Target, a streptococcal formamidopyrimidine/5-formyluracil/5-hydroxymethyluracil DNA glycosylase: MPELPEVETVRRGLEKLIIGKKISSIEIRYPKTIKTDLDEFRKEVPGQVVESMGRRGKYLLFYLTDKVLISHLRMEGKYFYYPDQVPERKHAHVFFQFEDGGTLVYEDVRKFGTMELLAPDLLEATFFLKN

Starting design, a 94-residue minibinder: MSEEERQEKLFEAFLEIMSEFYDFILKIHKRHGVKVGIFLSGMDEQLEKQLKEGKSILKFLKENEDKSPSMREDYERLKRIYERLEEVERRRKQ

Predicted structure:
């Protein structure tokens, strides 16, 4: 099974579900998922609107108001969207609460997936260094 | 038709059905207060989980169909969505 079709499936689902939503808060239960400065991530992500969803190779790109969140699922990363209350989830690591009451949850049994918050003008340089 | 073209057509059919499913399941949540969670993954895992978990949502709608005509109509429409997903899975495994 090609990994690129899997990431594209997730991208299209997210595009349908979260475009236009404003992130009101986040919860991070496994900080090692976040590969950029954790305090910066906690400070900058709330208040952002999800403007569009992209993909570059195996990375999901969340184009936010003035940042780009890049997310690599590796082998076990999964996203769940809940329009209302989130049930108890054992392997949920990062929660994005939206102003409308919905929540996007990142879950990763293996803990290999990563998230990075980038300034948009650093996107090209970042991907050049990654391959 | 090549195997690659066949897989691409099945993938696009899957995406179209899932787009319809996302819209409809959110409407069911709003209309009936059913708690829903939307799992986002690749086609194989998505099909497996949706077909398994869809039985519980269908069961809920069926058990409550007498509460309103919309409950019955939503059951029938969701059932048809799941039937189309089953057909995609069947064709993928050929």
């Amino acid at each position: 099974m090609p990994e690129l079709p899997e990431v594209e499936t997730v991208r299209r689902g997210l595009e349908k579900l979260i475009i236009g939503k404003k992130i009101s808060s986040i919860e991070i239960r496994y900080p090692k998922t976040i590969k950029t400065d954790l305090d910066e991530f906690r400070k900058e992500v709330p208040g952002q609107v999800v403007e569009s969803m992209g993909r570059r190779g195996k990375y999901l790109l969340f184009y936010l108001t003035d940042k780009v969140l890049i997310s690599h699922l590796r082998m076990e990363g999964k996203y769940f969207y809940y329009p209302d209350q989130v049930p108890e989830r054992k392997h949920a690591h990062v929660f994005f609460q939206f102003e409308d009451g919905g929540t996007l949850v990142y879950e990763d049994v293996r803990k290999f997936g990563t998230m990075e918050l980038l300034a948009p003008d650093l996107l090209e340089a970042t991907f050049f260094l990654k391959n | 038709m090549s195997e690659e073209e066949r897989q691409e057509k099945l993938f696009e059919a899957f995406l179209e059905i899932m787009s319809e499913f996302y819209d409809f399941i959110l409407k069911i949540h709003k209309r009936h207060g059913v708690k829903v969670g939307i799992f986002l993954s690749g086609m194989d895992e998505q099909l497996e989980k949706q077909l398994k978990e869809g039985k519980s949502i269908l069961k809920f709608l069926k058990e409550n169909e007498d509460k309103s005509p919309s409950m019955r109509e939503d059951y029938e429409r969701l059932k048809r969505i799941y039937e189309r997903l089953e057909e995609v899975e069947r064709r993928r495994k050929q």

The site on the target combines a helical face running from P5 to L17, a strand from K78 to Y82, and the loop after it, including P83 and D84. The binder lays its first helix against the target's helix and loop, and pairs its own strand, residues 38 to 40, with the target's strand. All structures and effects on binding are computed from a model of the interface, and none is measured. Each trial makes one substitution in the baseline, the best design so far.

Trial 1 is F11M, in the binder's first helix, where F11 rests against target P5. Predicted binding is flat. The methionine touches target L4 instead, and binder F14 loses contact with target T9. This end of the interface seems to accept a flexible hydrophobic side chain in place of a ring.

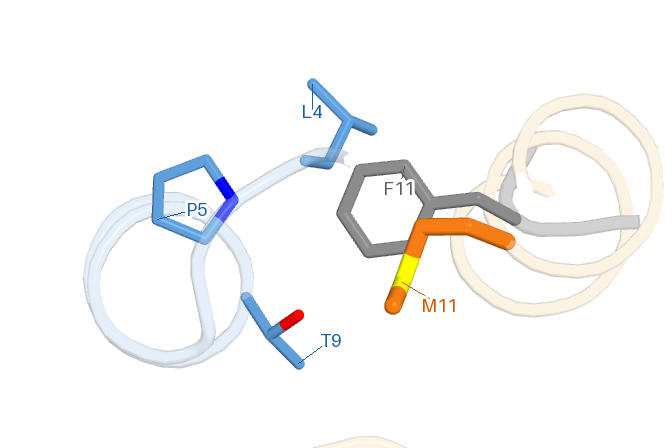
F11M near target L4, P5 and T9, with the old side chain in gray, the new one in orange and target residues in blue. Dashes in these pictures mark polar contacts in a single prediction; a bond that most other predictions lack is treated as absent in the text.

Trial 2, F14L, replaces the ring that lies against target T9, one turn along the helix. Swapped into the baseline, it leaves modelled binding about the same. The leucine makes no consistent target contact, and binder Y22 loses its packing, while binder Q7 reaches target M1 and binder S19 reaches target K16. The gains may offset the losses.

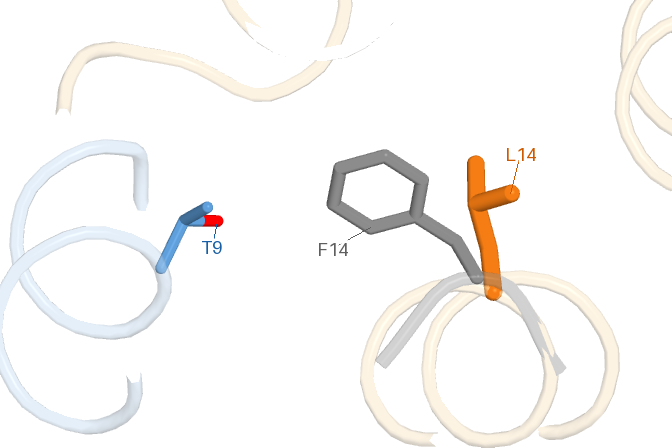
F14L beside target T9.

Trial 3, E45R, reverses a charge in the binder's second helix. E45 forms a salt bridge with target K78 but also sits near the negatively charged target E6. The variant is predicted to bind about equally well. The arginine only grazes target M75. Giving up an attraction and a repulsion together may leave little net change.

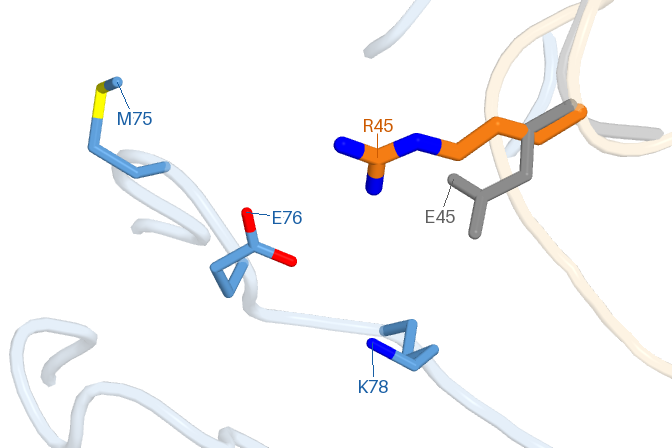
E45R with target M75, E76 and K78.

Trial 4 is I38Y, in the binder's strand. I38 packs against target L17 and Y81 and shares a backbone hydrogen bond with Y81. Computed binding comes out far weaker than the baseline's. The tyrosine keeps those interactions and adds target P83, and binder S19 gains a hydrogen bond to target K16, so the contacts do not explain the drop. The larger ring may fit poorly in a space suited to isoleucine.

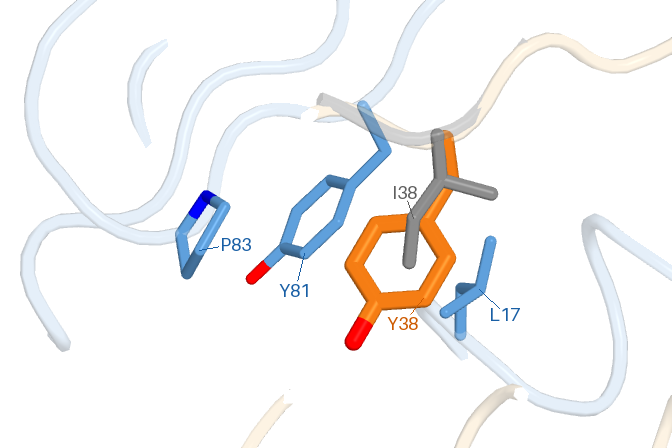
I38Y among target L17, Y81 and P83.

Trial 5, L40G, removes a strand side chain that nestles among target G13, L14, L17 and Y79, at a position whose backbone hydrogen-bonds to Y79. The variant is expected to bind far less tightly. The model cannot place it on the target with confidence. Glycine probably leaves the hydrophobic pocket empty and makes the strand more flexible.

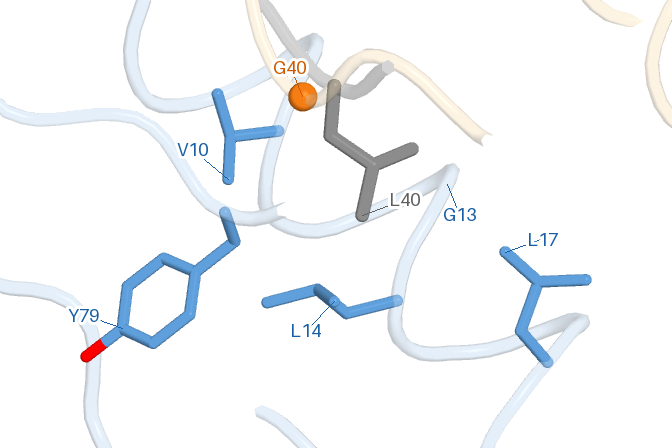
L40G with target V10, G13, L14, L17 and Y79.

Trial 6, I38K, puts a charge where the binder's isoleucine meets target L17 and Y81. Predicted binding worsens sharply, and no reliable bound arrangement emerges. Lysine is costly to shield from water on a nonpolar surface. Together with I38Y, this suggests that the position needs a compact hydrophobic side chain.

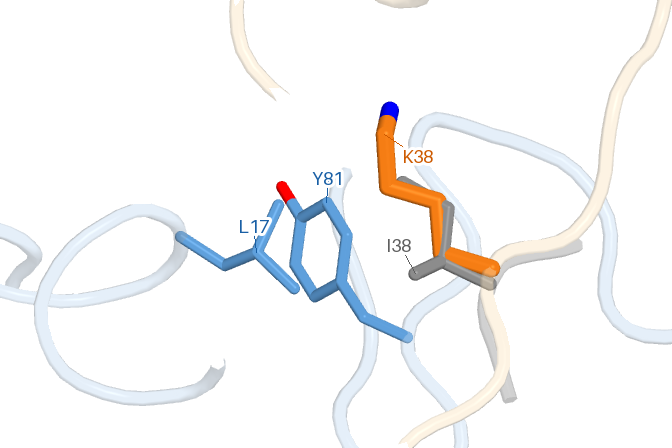
I38K beside target L17 and Y81.

Trial 7 is D44S, in the binder's second helix, where the aspartate has no lasting contact with the target. The computational call is that binding stays level. Serine makes no lasting contact either, although binder S19 picks up a hydrogen bond to target K16. Position 44 appears to contribute little.

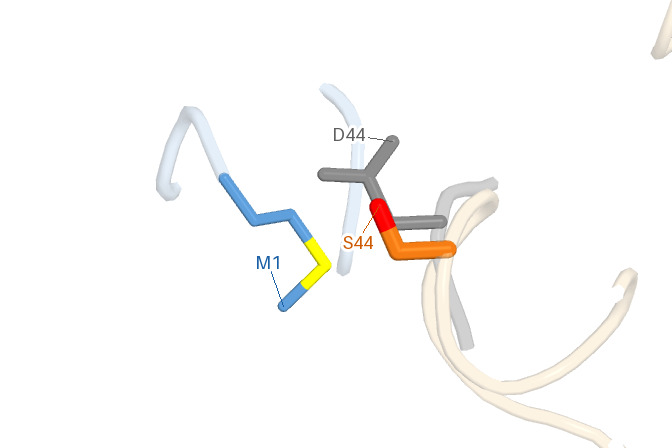
D44S with target M1.

Trial 8, L40K, exchanges the binder leucine lying among target G13, L14, L17 and Y79 for a longer, charged residue. This change greatly impairs modelled binding. The variant's position on the target is uncertain. Lysine's hydrocarbon stem could partly mimic leucine, but its charged tip likely suits the pocket poorly.

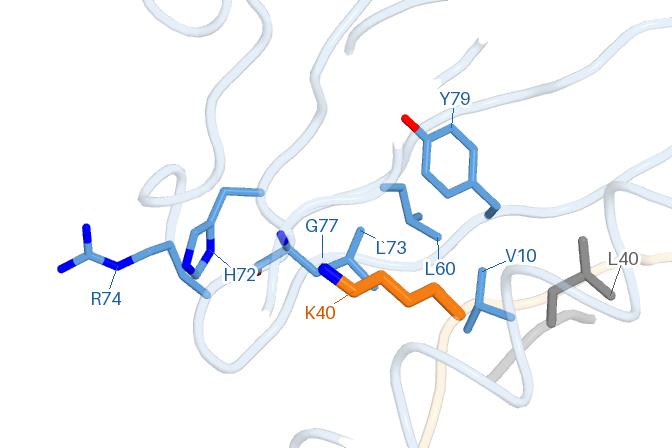
L40K laid onto the earlier design's pose, with target V10, L60, H72, L73, R74, G77 and Y79.

Trial 9, L40Y, offers an aromatic ring to the same pocket between the target's helix and Y79. The variant is predicted to bind much worse. Again there is no dependable pose from which to read contacts. A plausible reason is that tyrosine is too long and rigid for the space leucine fills.

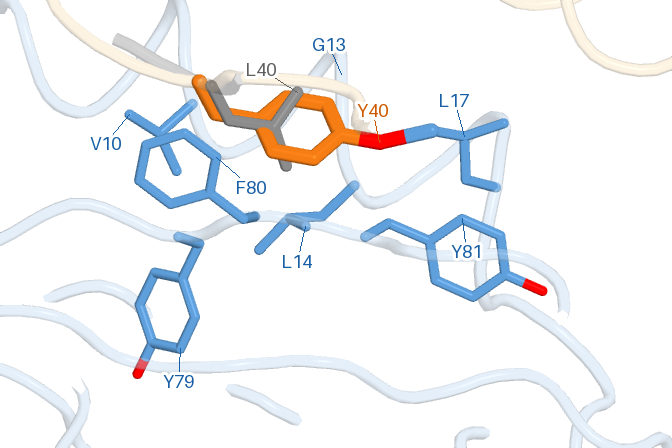
L40Y with target V10, G13, L14, L17, Y79, F80 and Y81.

Trial 10, L40Q, tries a neutral, polar residue of roughly leucine's size against target G13, L14, L17 and Y79. Computed binding falls well below the baseline's. Glutamine does occupy the pocket, touching target V10, G13, L17 and Y79 and keeping the backbone hydrogen bond, but it misses L14. Burying its amide is probably unfavorable. The substitutions at position 40 point to a need for both the right size and a nonpolar surface.

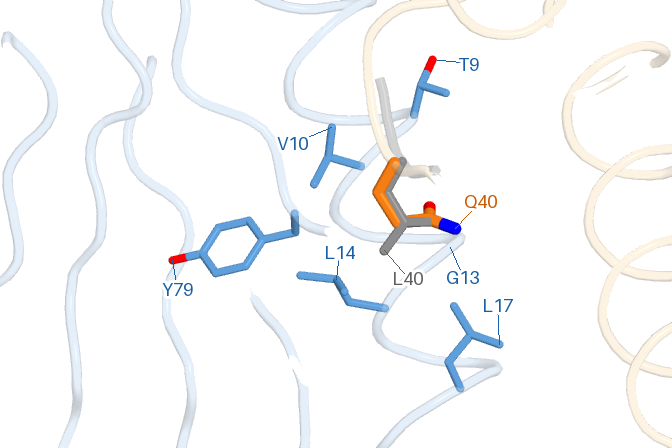
L40Q among target T9, V10, G13, L14, L17 and Y79.

Trial 11 is M43G, in the binder's second helix, where the methionine just brushes target T9. The variant is expected to bind about as tightly as the baseline. Glycine makes only slight contact with target E6. Binder F14 loses target T9, and binder Y22 loses target K16 and L17, which suggests that these contacts and the methionine carry little weight.

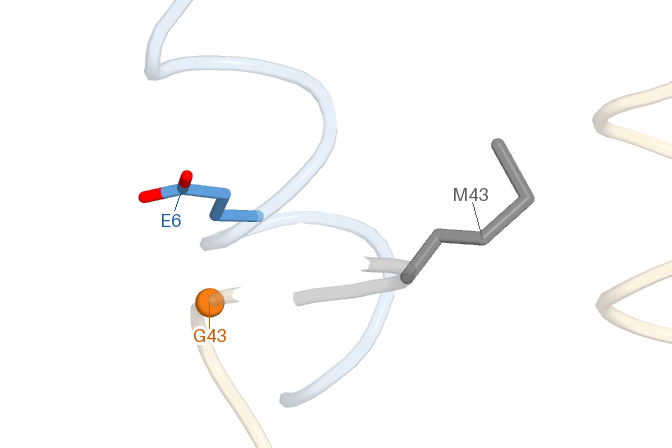
M43G near target E6, with the old binder laid onto the new pose.

Trial 12, E12L, replaces the glutamate in the binder's first helix that forms a salt bridge with target R12. Predicted binding holds. The leucine finds no stable partner on the target. The bridge may be worth little because water competes for both charges.

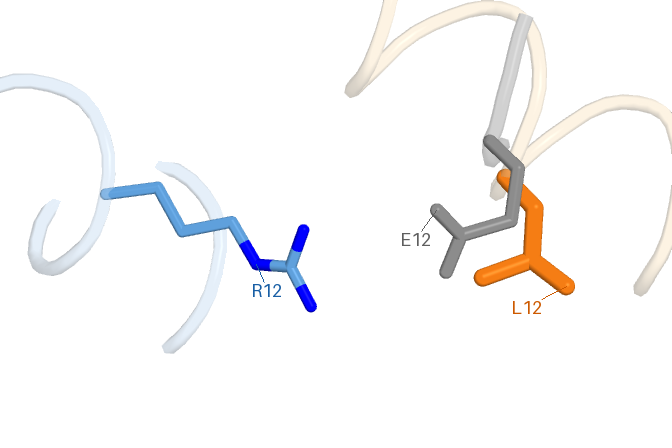
E12L opposite target R12.

Trial 13, E12V, puts a shorter, branched side chain in place of the same partner of target R12. The computed result is essentially unchanged binding. Valine also stays clear of the target, supporting the inference that this salt bridge is dispensable.

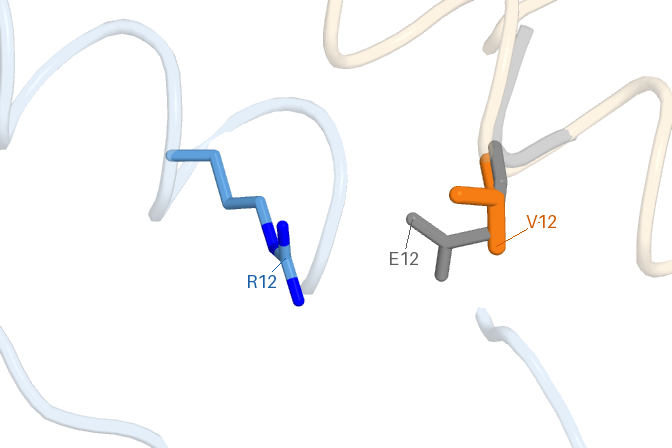
E12V opposite target R12.

Trial 14 is F39L, in the middle of the binder's strand, where the phenylalanine lies against target K78 and F80. The substitution boosts modelled binding, and this variant becomes the baseline. Leucine touches the same residues, so the contacts alone do not account for the gain. A smaller side chain may settle more easily between the lysine's stem and the aromatic ring.

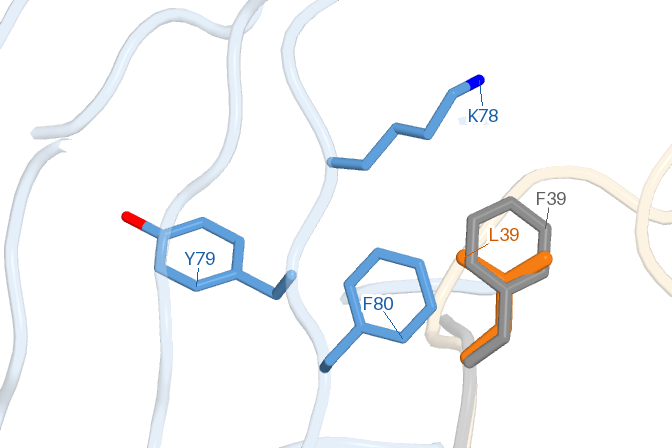
F39L with target K78, Y79 and F80.

Trial 15 adds Y22I to the baseline carrying F39L. Here Y22, in the binder's first helix, touches target G13 and L17. The variant is predicted to bind better, and Y22I is carried forward with F39L. The isoleucine lies against target K16 instead. It may suit the nonpolar part of that lysine, and removing the bulky ring may let the helices sit together more comfortably.

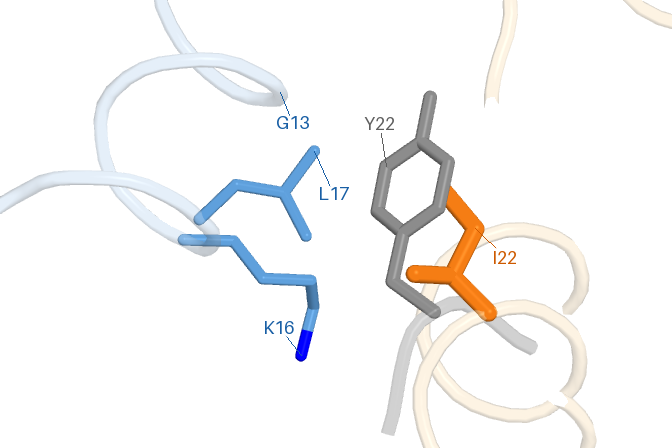
Y22I with target G13, K16 and L17.

Trial 16 is H29I, farther along the binder's first helix, where the histidine meets target P83 and D84. Computed binding comes out much weaker than for the baseline. Isoleucine keeps P83 but loses D84, and binder V36 also loses P83, while binder I22 and L26 gain contact with target L17. Histidine's polar ring probably suits the acidic loop better and may help hold this end of the binder in place.

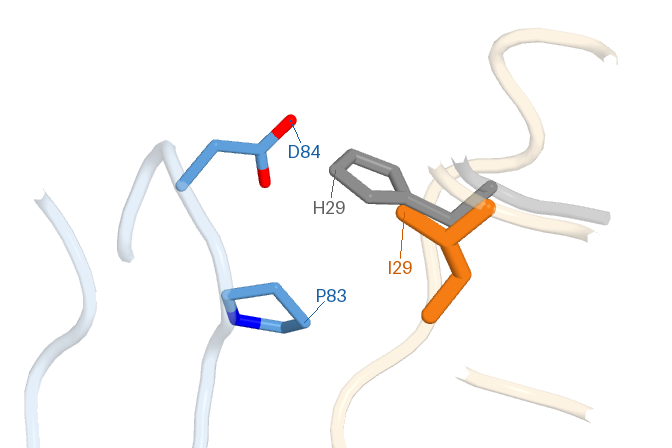
H29I beside target P83 and D84.

Trial 17, E45V, replaces the binder glutamate that pairs with target K78. The variant is expected to bind less tightly, so the baseline stays. Valine barely reaches K78, while binder I22 gains target L17. The lost salt bridge may matter, but E45R also removes it, at no apparent cost in the starting design. The difference could lie in the changed baseline, or in valine being short, nonpolar and a poorer helix former.

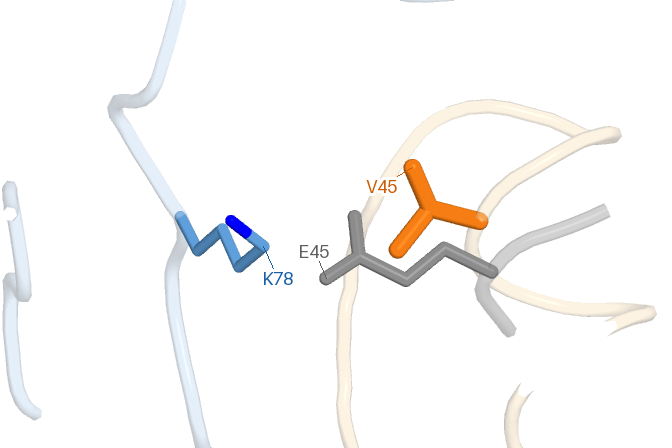
E45V beside target K78.

The best design overall carries F39L and Y22I, and its sequence is: MSEEERQEKLFEAFLEIMSEFIDFILKIHKRHGVKVGILLSGMDEQLEKQLKEGKSILKFLKENEDKSPSMREDYERLKRIYERLEEVERRRKQ

It is predicted to bind far better than the starting design, and its interface is modelled with confidence.

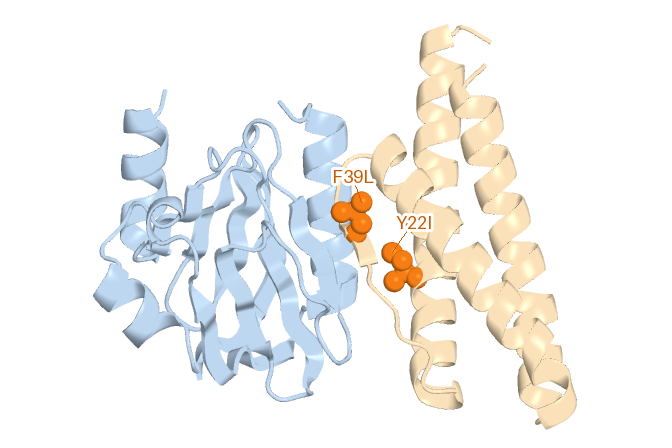
The final complex, with the target in pale blue, the binder in pale orange and the side chains that differ from the start as orange spheres.

Against this target, the predictions favor a binder strand that pairs through its backbone with target Y79 and Y81 and carries medium-sized aliphatic side chains. That means isoleucine at binder position 38 against target L17, leucine at 39 against target K78 and F80, and leucine at 40 in the pocket of target G13, L14, L17 and Y79. In the binder's first helix they favor isoleucine at 22 against target K16, which also engages binder S19 and D23, and histidine at 29 against target P83 and D84. Glutamate is worth keeping at binder position 45, opposite target K78, although arginine is tolerated in the starting design. Binder positions 11, 12, 14, 43 and 44 accept the substitutions tried. The changes to avoid are tyrosine or lysine at 38 or 40, glycine or glutamine at 40, isoleucine at 29 and valine at 45.